Scientist: A phenylalanine on a strand near the target's C terminus marks this site. The target is a YceI family protein from an unclassified Caulobacter: MRIALICGAAALALAGCGKPEASKTEKPATVVATAPEPGSEALEGFTTQPGLELFGYYMPQTEIQVVQWRLDHLHLGSPTEFEDWAAGRRTAAYAPVMMEFDDTKSPKKINELGQDVYAVRERVLPDAWRVTESEVAFVDNHPRLGKVSFQGALDRKALARAKAGDGEAVVLTGTLTVGEAVFTDLKFTWFGGD

The starting binder is a 90-residue minibinder: MRRRFRRFGRRELSYLRIKRLLRRILREAFRDDPRKARAARRIRFRFYKAYRGRSIALAEFLVALERLLEEFGLPEYVPGVERFVEREFR

The two are predicted to dock like this:
Amino acid sequence: MRIALICGAAALALAGCGKPEASKTEKPATVVATAPEPGSEALEGFTTQPGLELFGYYMPQTEIQVVQWRLDHLHLGSPTEFEDWAAGRRTAAYAPVMMEFDDTKSPKKINELGQDVYAVRERVLPDAWRVTESEVAFVDNHPRLGKVSFQGALDRKALARAKAGDGEAVVLTGTLTVGEAVFTDLKFTWFGGD
Amino acid sequence: MRRRFRRFGRRELSYLRIKRLLRRILREAFRDDPRKARAARRIRFRFYKAYRGRSIALAEFLVALERLLEEFGLPEYVPGVERFVEREFR
């Protein structure tokens, strides 16, 4: 992104960045978004805290679109699906961490429920992730979307309330980068159908 | 098949009622096949995206559900769904 944002880092910080997350890489993306995705993006391999019950669809609360690519949802799998992935039982079509985008330049078609939907979707299957009770982070080099990275914080209490049927509270907040575009303070609600 | 649902055609369901009904239908239909849990969740997600904040007539809901079962290669579950609905809405 622009130096104005960053240098503004000082200027933004002047505006009361408040100190950023004193913690290391959770700094808002208002910093230099571009080149220095350095150690903060040292996601290697697939790290998952065991036994997490994160299964479901995480729906963005705002429209997120880069050129024709509109984010539809983030999906997290069941503990068994994460275990299968860790054991090397993997496919090219599905991962327990994945994000789906619509191609809004594709033709619309009528789906089985009588709705107009875009005919083409892209699925991001990450090259690496870290998933804990409080964090979801991943990176991918996608053939059509380019570099995709996400860093988010889970709200376990909100997720527990959502699973209990207490409405559609925000359960995940994060930053998504797609190519050169950076989207901060994204908010997601949860749908598990249970 | 659709003619069998004529008596249901005027009853409108809110999304909240759809959500609860669908959960019960799929739980009963798939109770002996836990491998269908992902299919069940995909079906519920399709209805969520289509109907959250809206309503649908019961007959249309049933047609839509049967179409999704066929799309997912699960047409053998259609008769059980129909029986469930006939019991529920006698």

How do they meet?

Colleague: All structures and binding outcomes here are computed, with no experiment behind them. That phenylalanine, the target's Phe191, meets Arg44, Phe45 and Tyr48 on the binder's third helix. The binder's fourth helix lies against the target's Glu112–Leu113 loop. Each variant is compared with the template, the best design so far.

Scientist: What do the binder replacements R44K, F47M and A50V do?

Colleague: The variant ranks worse. Arg44 originally hydrogen-bonds to the target's Gly193 backbone, while Phe47 and Ala50 touch its Leu113. No reliable pose emerges, so the new contacts are unknown.

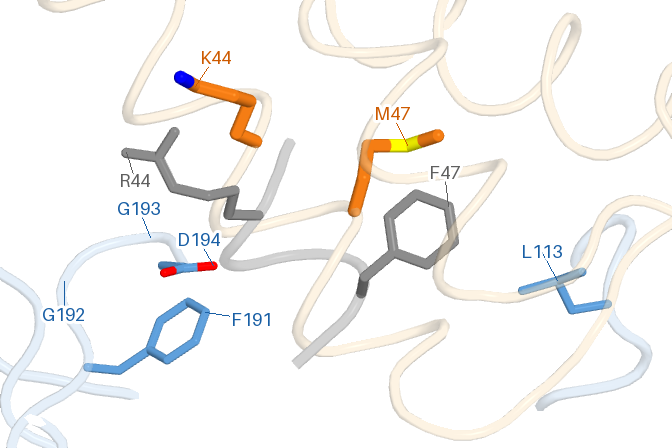
R44K and F47M near the target's Leu113, Phe191 and Gly193, with old side chains gray, new ones orange and target residues blue. In every panel, a dashed line is a polar contact in that particular model; the text goes by what most predictions agree on, which may be fewer bonds.

Scientist: And F45I with A64W?

Colleague: Predicted binding is reduced. Phe45 normally rests against the target's Tyr57, Met59, His73 and Phe191. Isoleucine may cover that patch poorly, or tryptophan may crowd the target's Leu113, but the pose is too uncertain to tell.

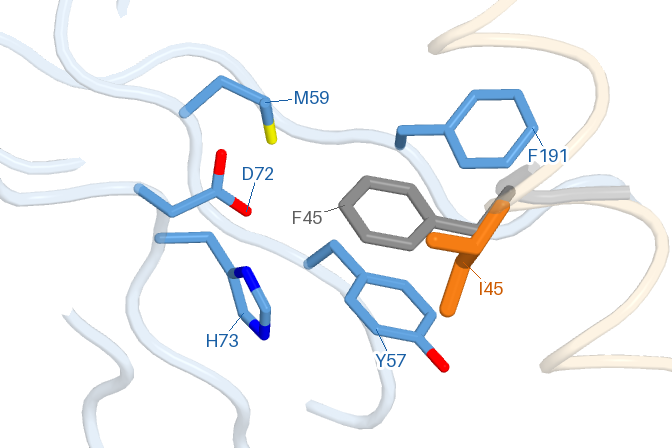
F45I overlaid on the earlier pose, with the target's Tyr57, Met59, His73 and Phe191.

Scientist: What about F45N, R46Y and E71D?

Colleague: They are expected to hurt. The placement is unclear, but the binder gives up both the Phe45 ring and Arg46's salt bridge to the target's Glu112.

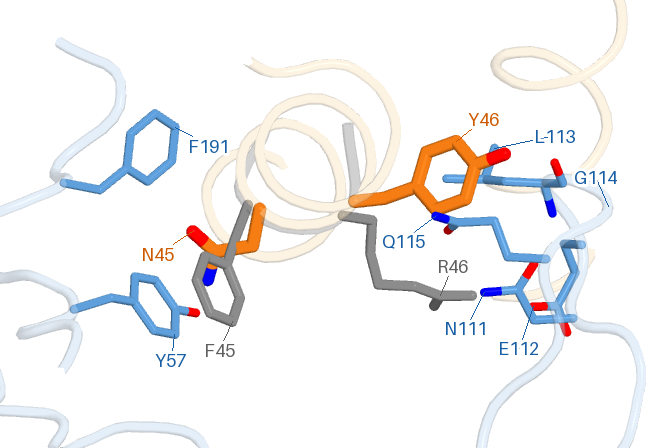
F45N and R46Y overlaid on the earlier pose, with the target's Tyr57, Glu112 and Phe191.

Scientist: R42Y and F47Y?

Colleague: This pair also ranks worse, without a dependable pose. Arg42 only grazes the target's Tyr57 in the template. A hydroxyl at position 47 might suit the target's nonpolar Leu113 poorly, though neither replacement is isolated.

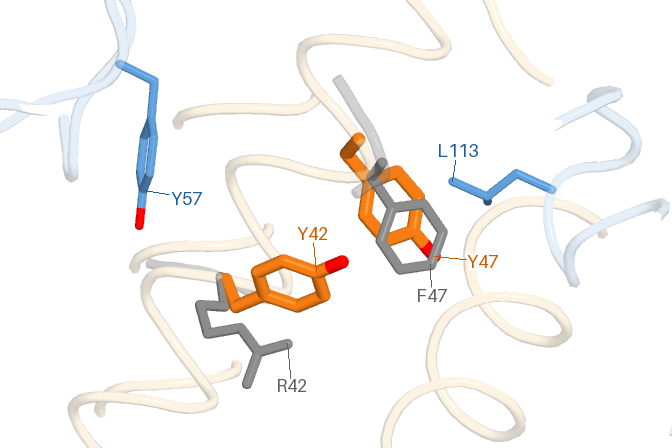
R42Y and F47Y beside the target's Tyr57 and Leu113.

Scientist: How do R23Y, R44Q and A64V fare?

Colleague: Predicted binding is essentially unchanged, so the template stays. Tyr23 still touches the target's Asp194, and Gln44 keeps Phe191 but loses Gly193. Val64 reaches the target's Leu113 as the binder's Phe47 and Leu68 leave it, so gains and losses may cancel.

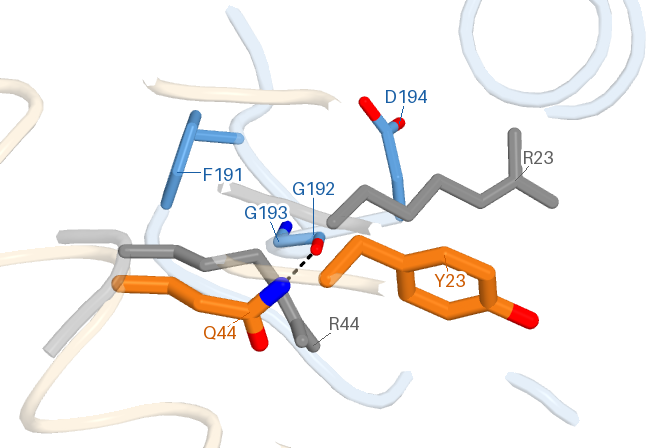
R44Q and R23Y near the target's Phe191, Gly193 and Asp194.

Scientist: And R44N, A64Q and E71K?

Colleague: This variant ranks far better and becomes the template. Lys71 turns a like-charge encounter with the target's Glu112 into a salt bridge. Gln64 reaches farther than alanine and hydrogen-bonds to the target's Leu113 backbone, while the binder's Arg67 bonds to the Glu112 backbone. Asn44 stays against the target's Phe191 and Gly193, without arginine's hydrogen bond. A better grip on the loop plausibly explains the gain, though credit is shared.

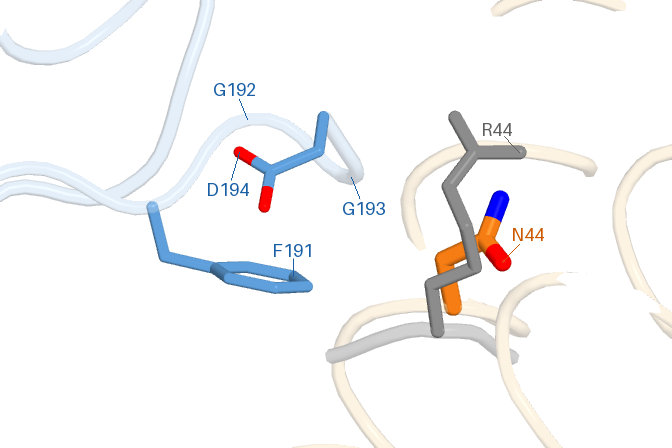
R44N beside the target's Phe191 and Gly193.

Scientist: What happens with A50V, L68A and K71E?

Colleague: The variant is predicted to bind much more weakly. Its pose is unresolved, but Glu71 presumably restores the repulsion with the target's Glu112. Alanine also offers that loop less surface than Leu68, and valine adds bulk where Ala50 already touches it.

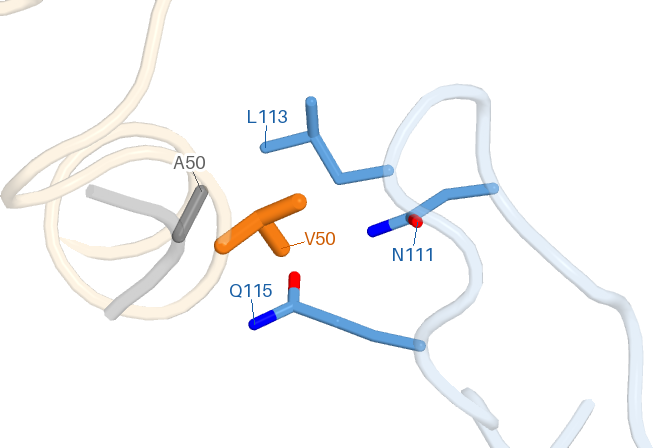
A50V near the target's Asn111, Leu113 and Gln115.

Scientist: Y48K with K71P?

Colleague: They rank far worse, with no trustworthy pose. The binder loses a ring against the target's Phe191 and a salt bridge to its Glu112, and proline may distort the helix.

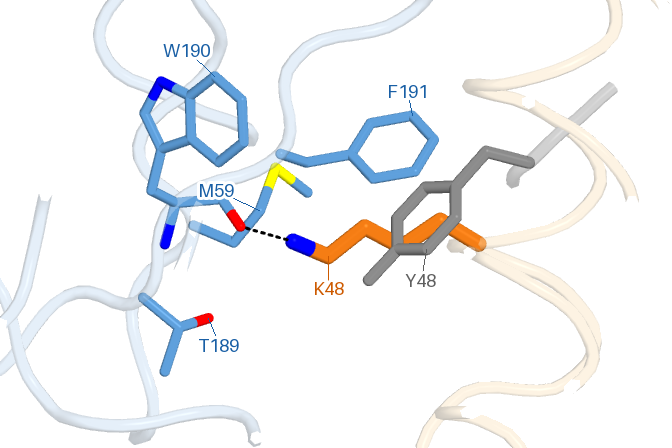
Y48K near the target's Met59 and Phe191.

Scientist: How about R23Y and R67N?

Colleague: These are predicted to diminish binding. The shorter Asn67 loses the hydrogen bond to the target's Glu112 backbone, Tyr23 only brushes its Asp194, and the binder's Ala50 leaves Leu113. R23Y also appears in the neutral variant, which casts more suspicion on R67N.

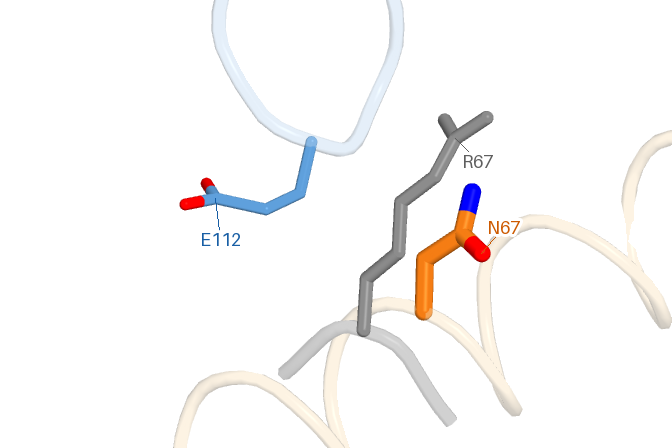
R67N beside the target's Glu112.

Scientist: N44L and R46E?

Colleague: Predicted binding is greatly reduced. Leu44 keeps asparagine's neighbors, but Glu46 cannot form arginine's salt bridge with the target's Glu112, and the binder's Arg67 loses its hydrogen bond there. The charge reversal is the likelier cause, and a new bridge from the binder's Arg42 to the target's Glu100 does not compensate.

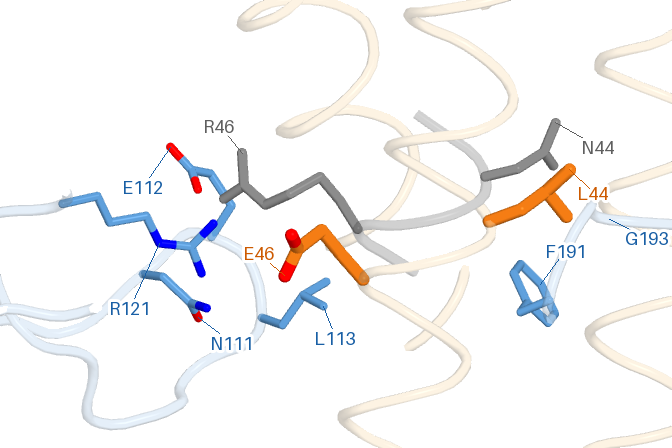
R46E and N44L with the target's Glu112, Leu113, Arg121 and Phe191.

Scientist: What of R41A and R52K?

Colleague: They are predicted to boost binding, and both enter the template. Ala41 gives up a salt bridge to the target's Glu81 but keeps Phe55 and gains Gly193, perhaps because a small side chain sits closer. Lys52 pairs with the target's Glu168, where arginine has no lasting contact. The binder's Arg38 also reaches Phe55, and its Tyr51 bonds to the Leu113 backbone.

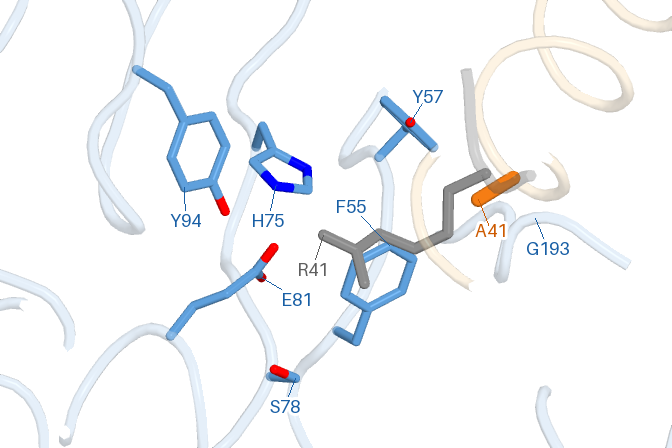
R41A near the target's Phe55, Glu81 and Gly193.

Scientist: And A41R with R42G?

Colleague: That ranks worse. Arg41 regains the target's Glu81 but loses Gly193, and the binder's Arg38 leaves Phe55. Gly42 drops arginine's contact with the target's Leu14 and may loosen the helix.

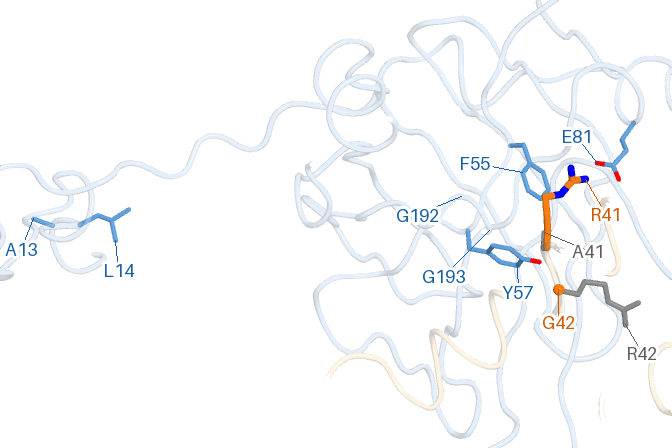
A41R and R42G with the target's Leu14, Phe55, Tyr57 and Glu81.

Scientist: R42D and N44T?

Colleague: Together they are expected to hurt. Asp42 trades the target's Leu14 for a hydrogen bond to Tyr57. Thr44, however, lacks the Gly193 backbone bond and Asp194 contact that Asn44 makes in this template. The binder's Ala41 also slips off Gly193, and its Lys49 off Met59.

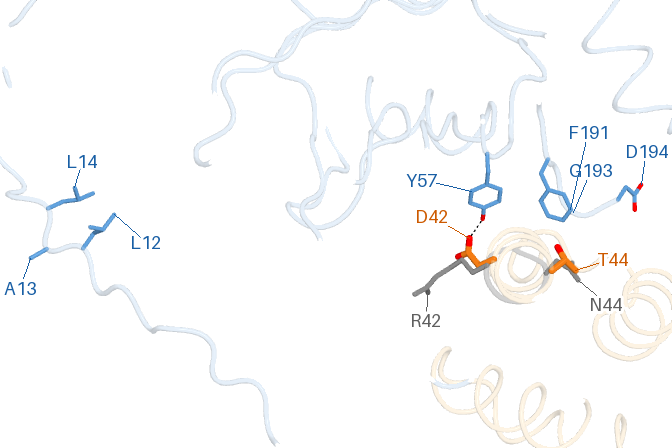
N44T and R42D with the target's Leu14, Tyr57, Phe191 and Gly193.

Scientist: What about K19R with R42D?

Colleague: This variant is predicted to bind more tightly and is the new template. Where lysine merely touches the target's Asp194, Arg19 adds a salt bridge and a backbone hydrogen bond. Asp42 bonds to the target's Tyr57 through both side chain and backbone. As in the previous variant, the binder's Arg38 gains bonds to His75 and Tyr94. The contrast suggests that keeping Asn44, adding Arg19, or both make the difference.

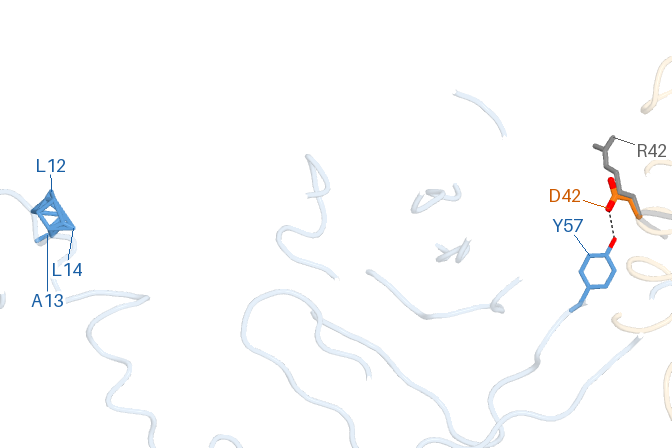
R42D near the target's Leu14 and Tyr57.

Scientist: F45M and K71N?

Colleague: Predicted binding is reduced. Met45 keeps most of the ring's neighbors but misses the target's His73, and Asn71 holds its Glu112 by a hydrogen bond instead of a salt bridge. The binder's Ala41 loses Gly193, and Asp42 its backbone bond to Tyr57.

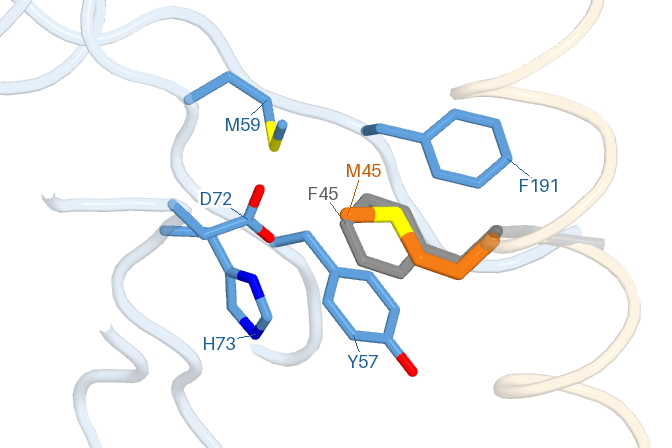
F45M with the target's Tyr57, Met59, His73 and Phe191.

Scientist: How do Y48I and K52Y do?

Colleague: They rank far worse. The binder loses the Tyr48 ring against the target's Phe191 and the Lys52 charge beside its Glu168. Either could matter, and no convincing pose separates them.

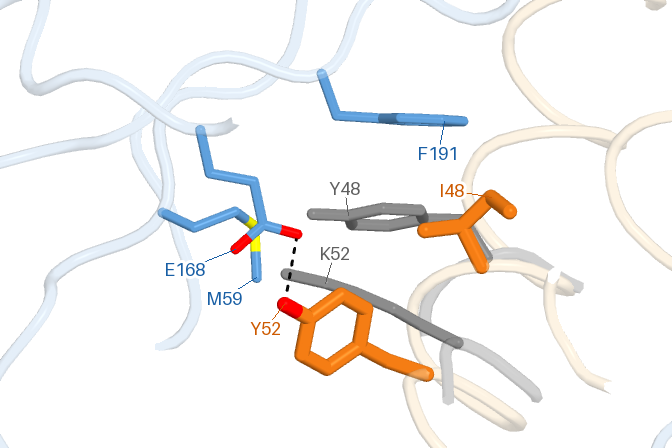
K52Y and Y48I near the target's Met59, Glu168 and Phe191.

Scientist: And R31K, A41R and G80A?

Colleague: The variant is predicted to bind more weakly. Binder positions 31 and 80 make no steady contact before or after. Arg41 keeps the target's Phe55 and Gly193 and gains a backbone bond to Tyr57, while Asp42 loses its own. That exchange does not clearly explain the drop.

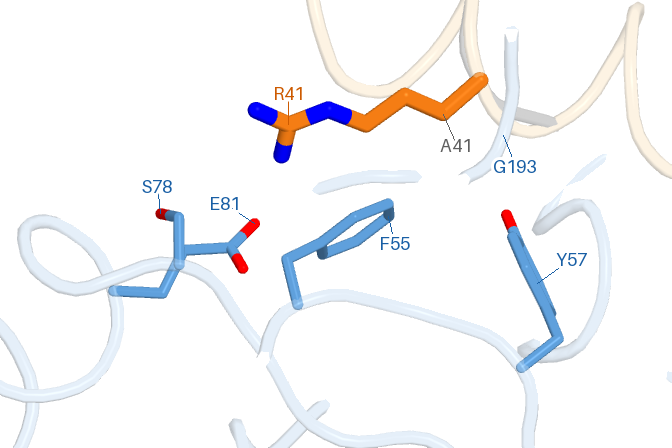
A41R with the old binder overlaid on the new pose, near the target's Phe55, Tyr57 and Gly193.

Scientist: N44I with F45Q?

Colleague: Predicted binding is sharply reduced. The pose is indeterminate, but isoleucine cannot offer Asn44's side-chain hydrogen bonding near the target's Gly193, and polar glutamine probably suits the patch around its Phe191 poorly.

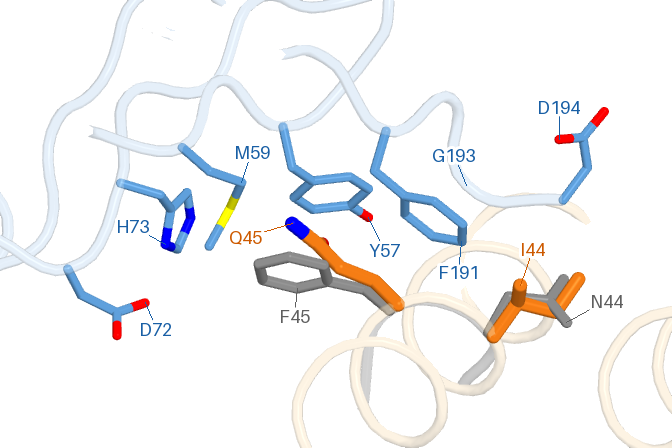
F45Q and N44I overlaid on the earlier pose, with the target's Tyr57, His73, Phe191 and Gly193.

Scientist: Which design comes out best overall?

Colleague: The one carrying K19R, R41A, R42D, R44N, R52K, A64Q and E71K. It ranks far better than the start, with a confidently predicted interface: MRRRFRRFGRRELSYLRIRRLLRRILREAFRDDPRKARAAADINFRFYKAYKGRSIALAEFLVQLERLLEKFGLPEYVPGVERFVEREFR

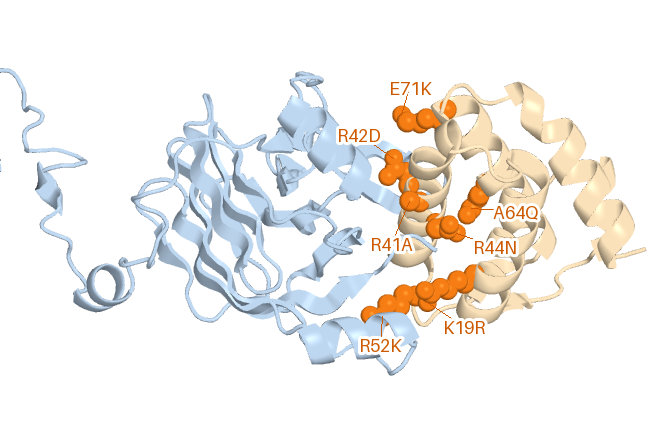
The final complex, with the target pale blue, the binder pale orange and side chains that differ from the start as orange spheres.

Scientist: So what does this target want from a binder?

Colleague: The predictions favor an aromatic center: the binder's Phe45 against the target's Tyr57, Met59, His73 and Phe191, with Tyr48 also on Phe191. Beside it, they favor small Ala41 near the target's Phe55, and short polar Asp42 and Asn44 bonding to its Tyr57 and Gly193.

The target's Glu112–Leu113 loop appears to want positive charge from the binder's Arg46 and Lys71, backbone hydrogen bonds from Gln64 and Arg67, and nonpolar cover from Phe47, Ala50 and Leu68. Around the rim, the binder's Arg19, Arg38, Lys49 and Lys52 pair with the target's Asp194, Glu81, Asp72 and Glu168, respectively.

Since the replacements come in groups, single-position lessons remain inferences. The predictions argue against acids facing the target's Glu112, against losing the rings at binder positions 45 and 48, and against restoring arginine at 41.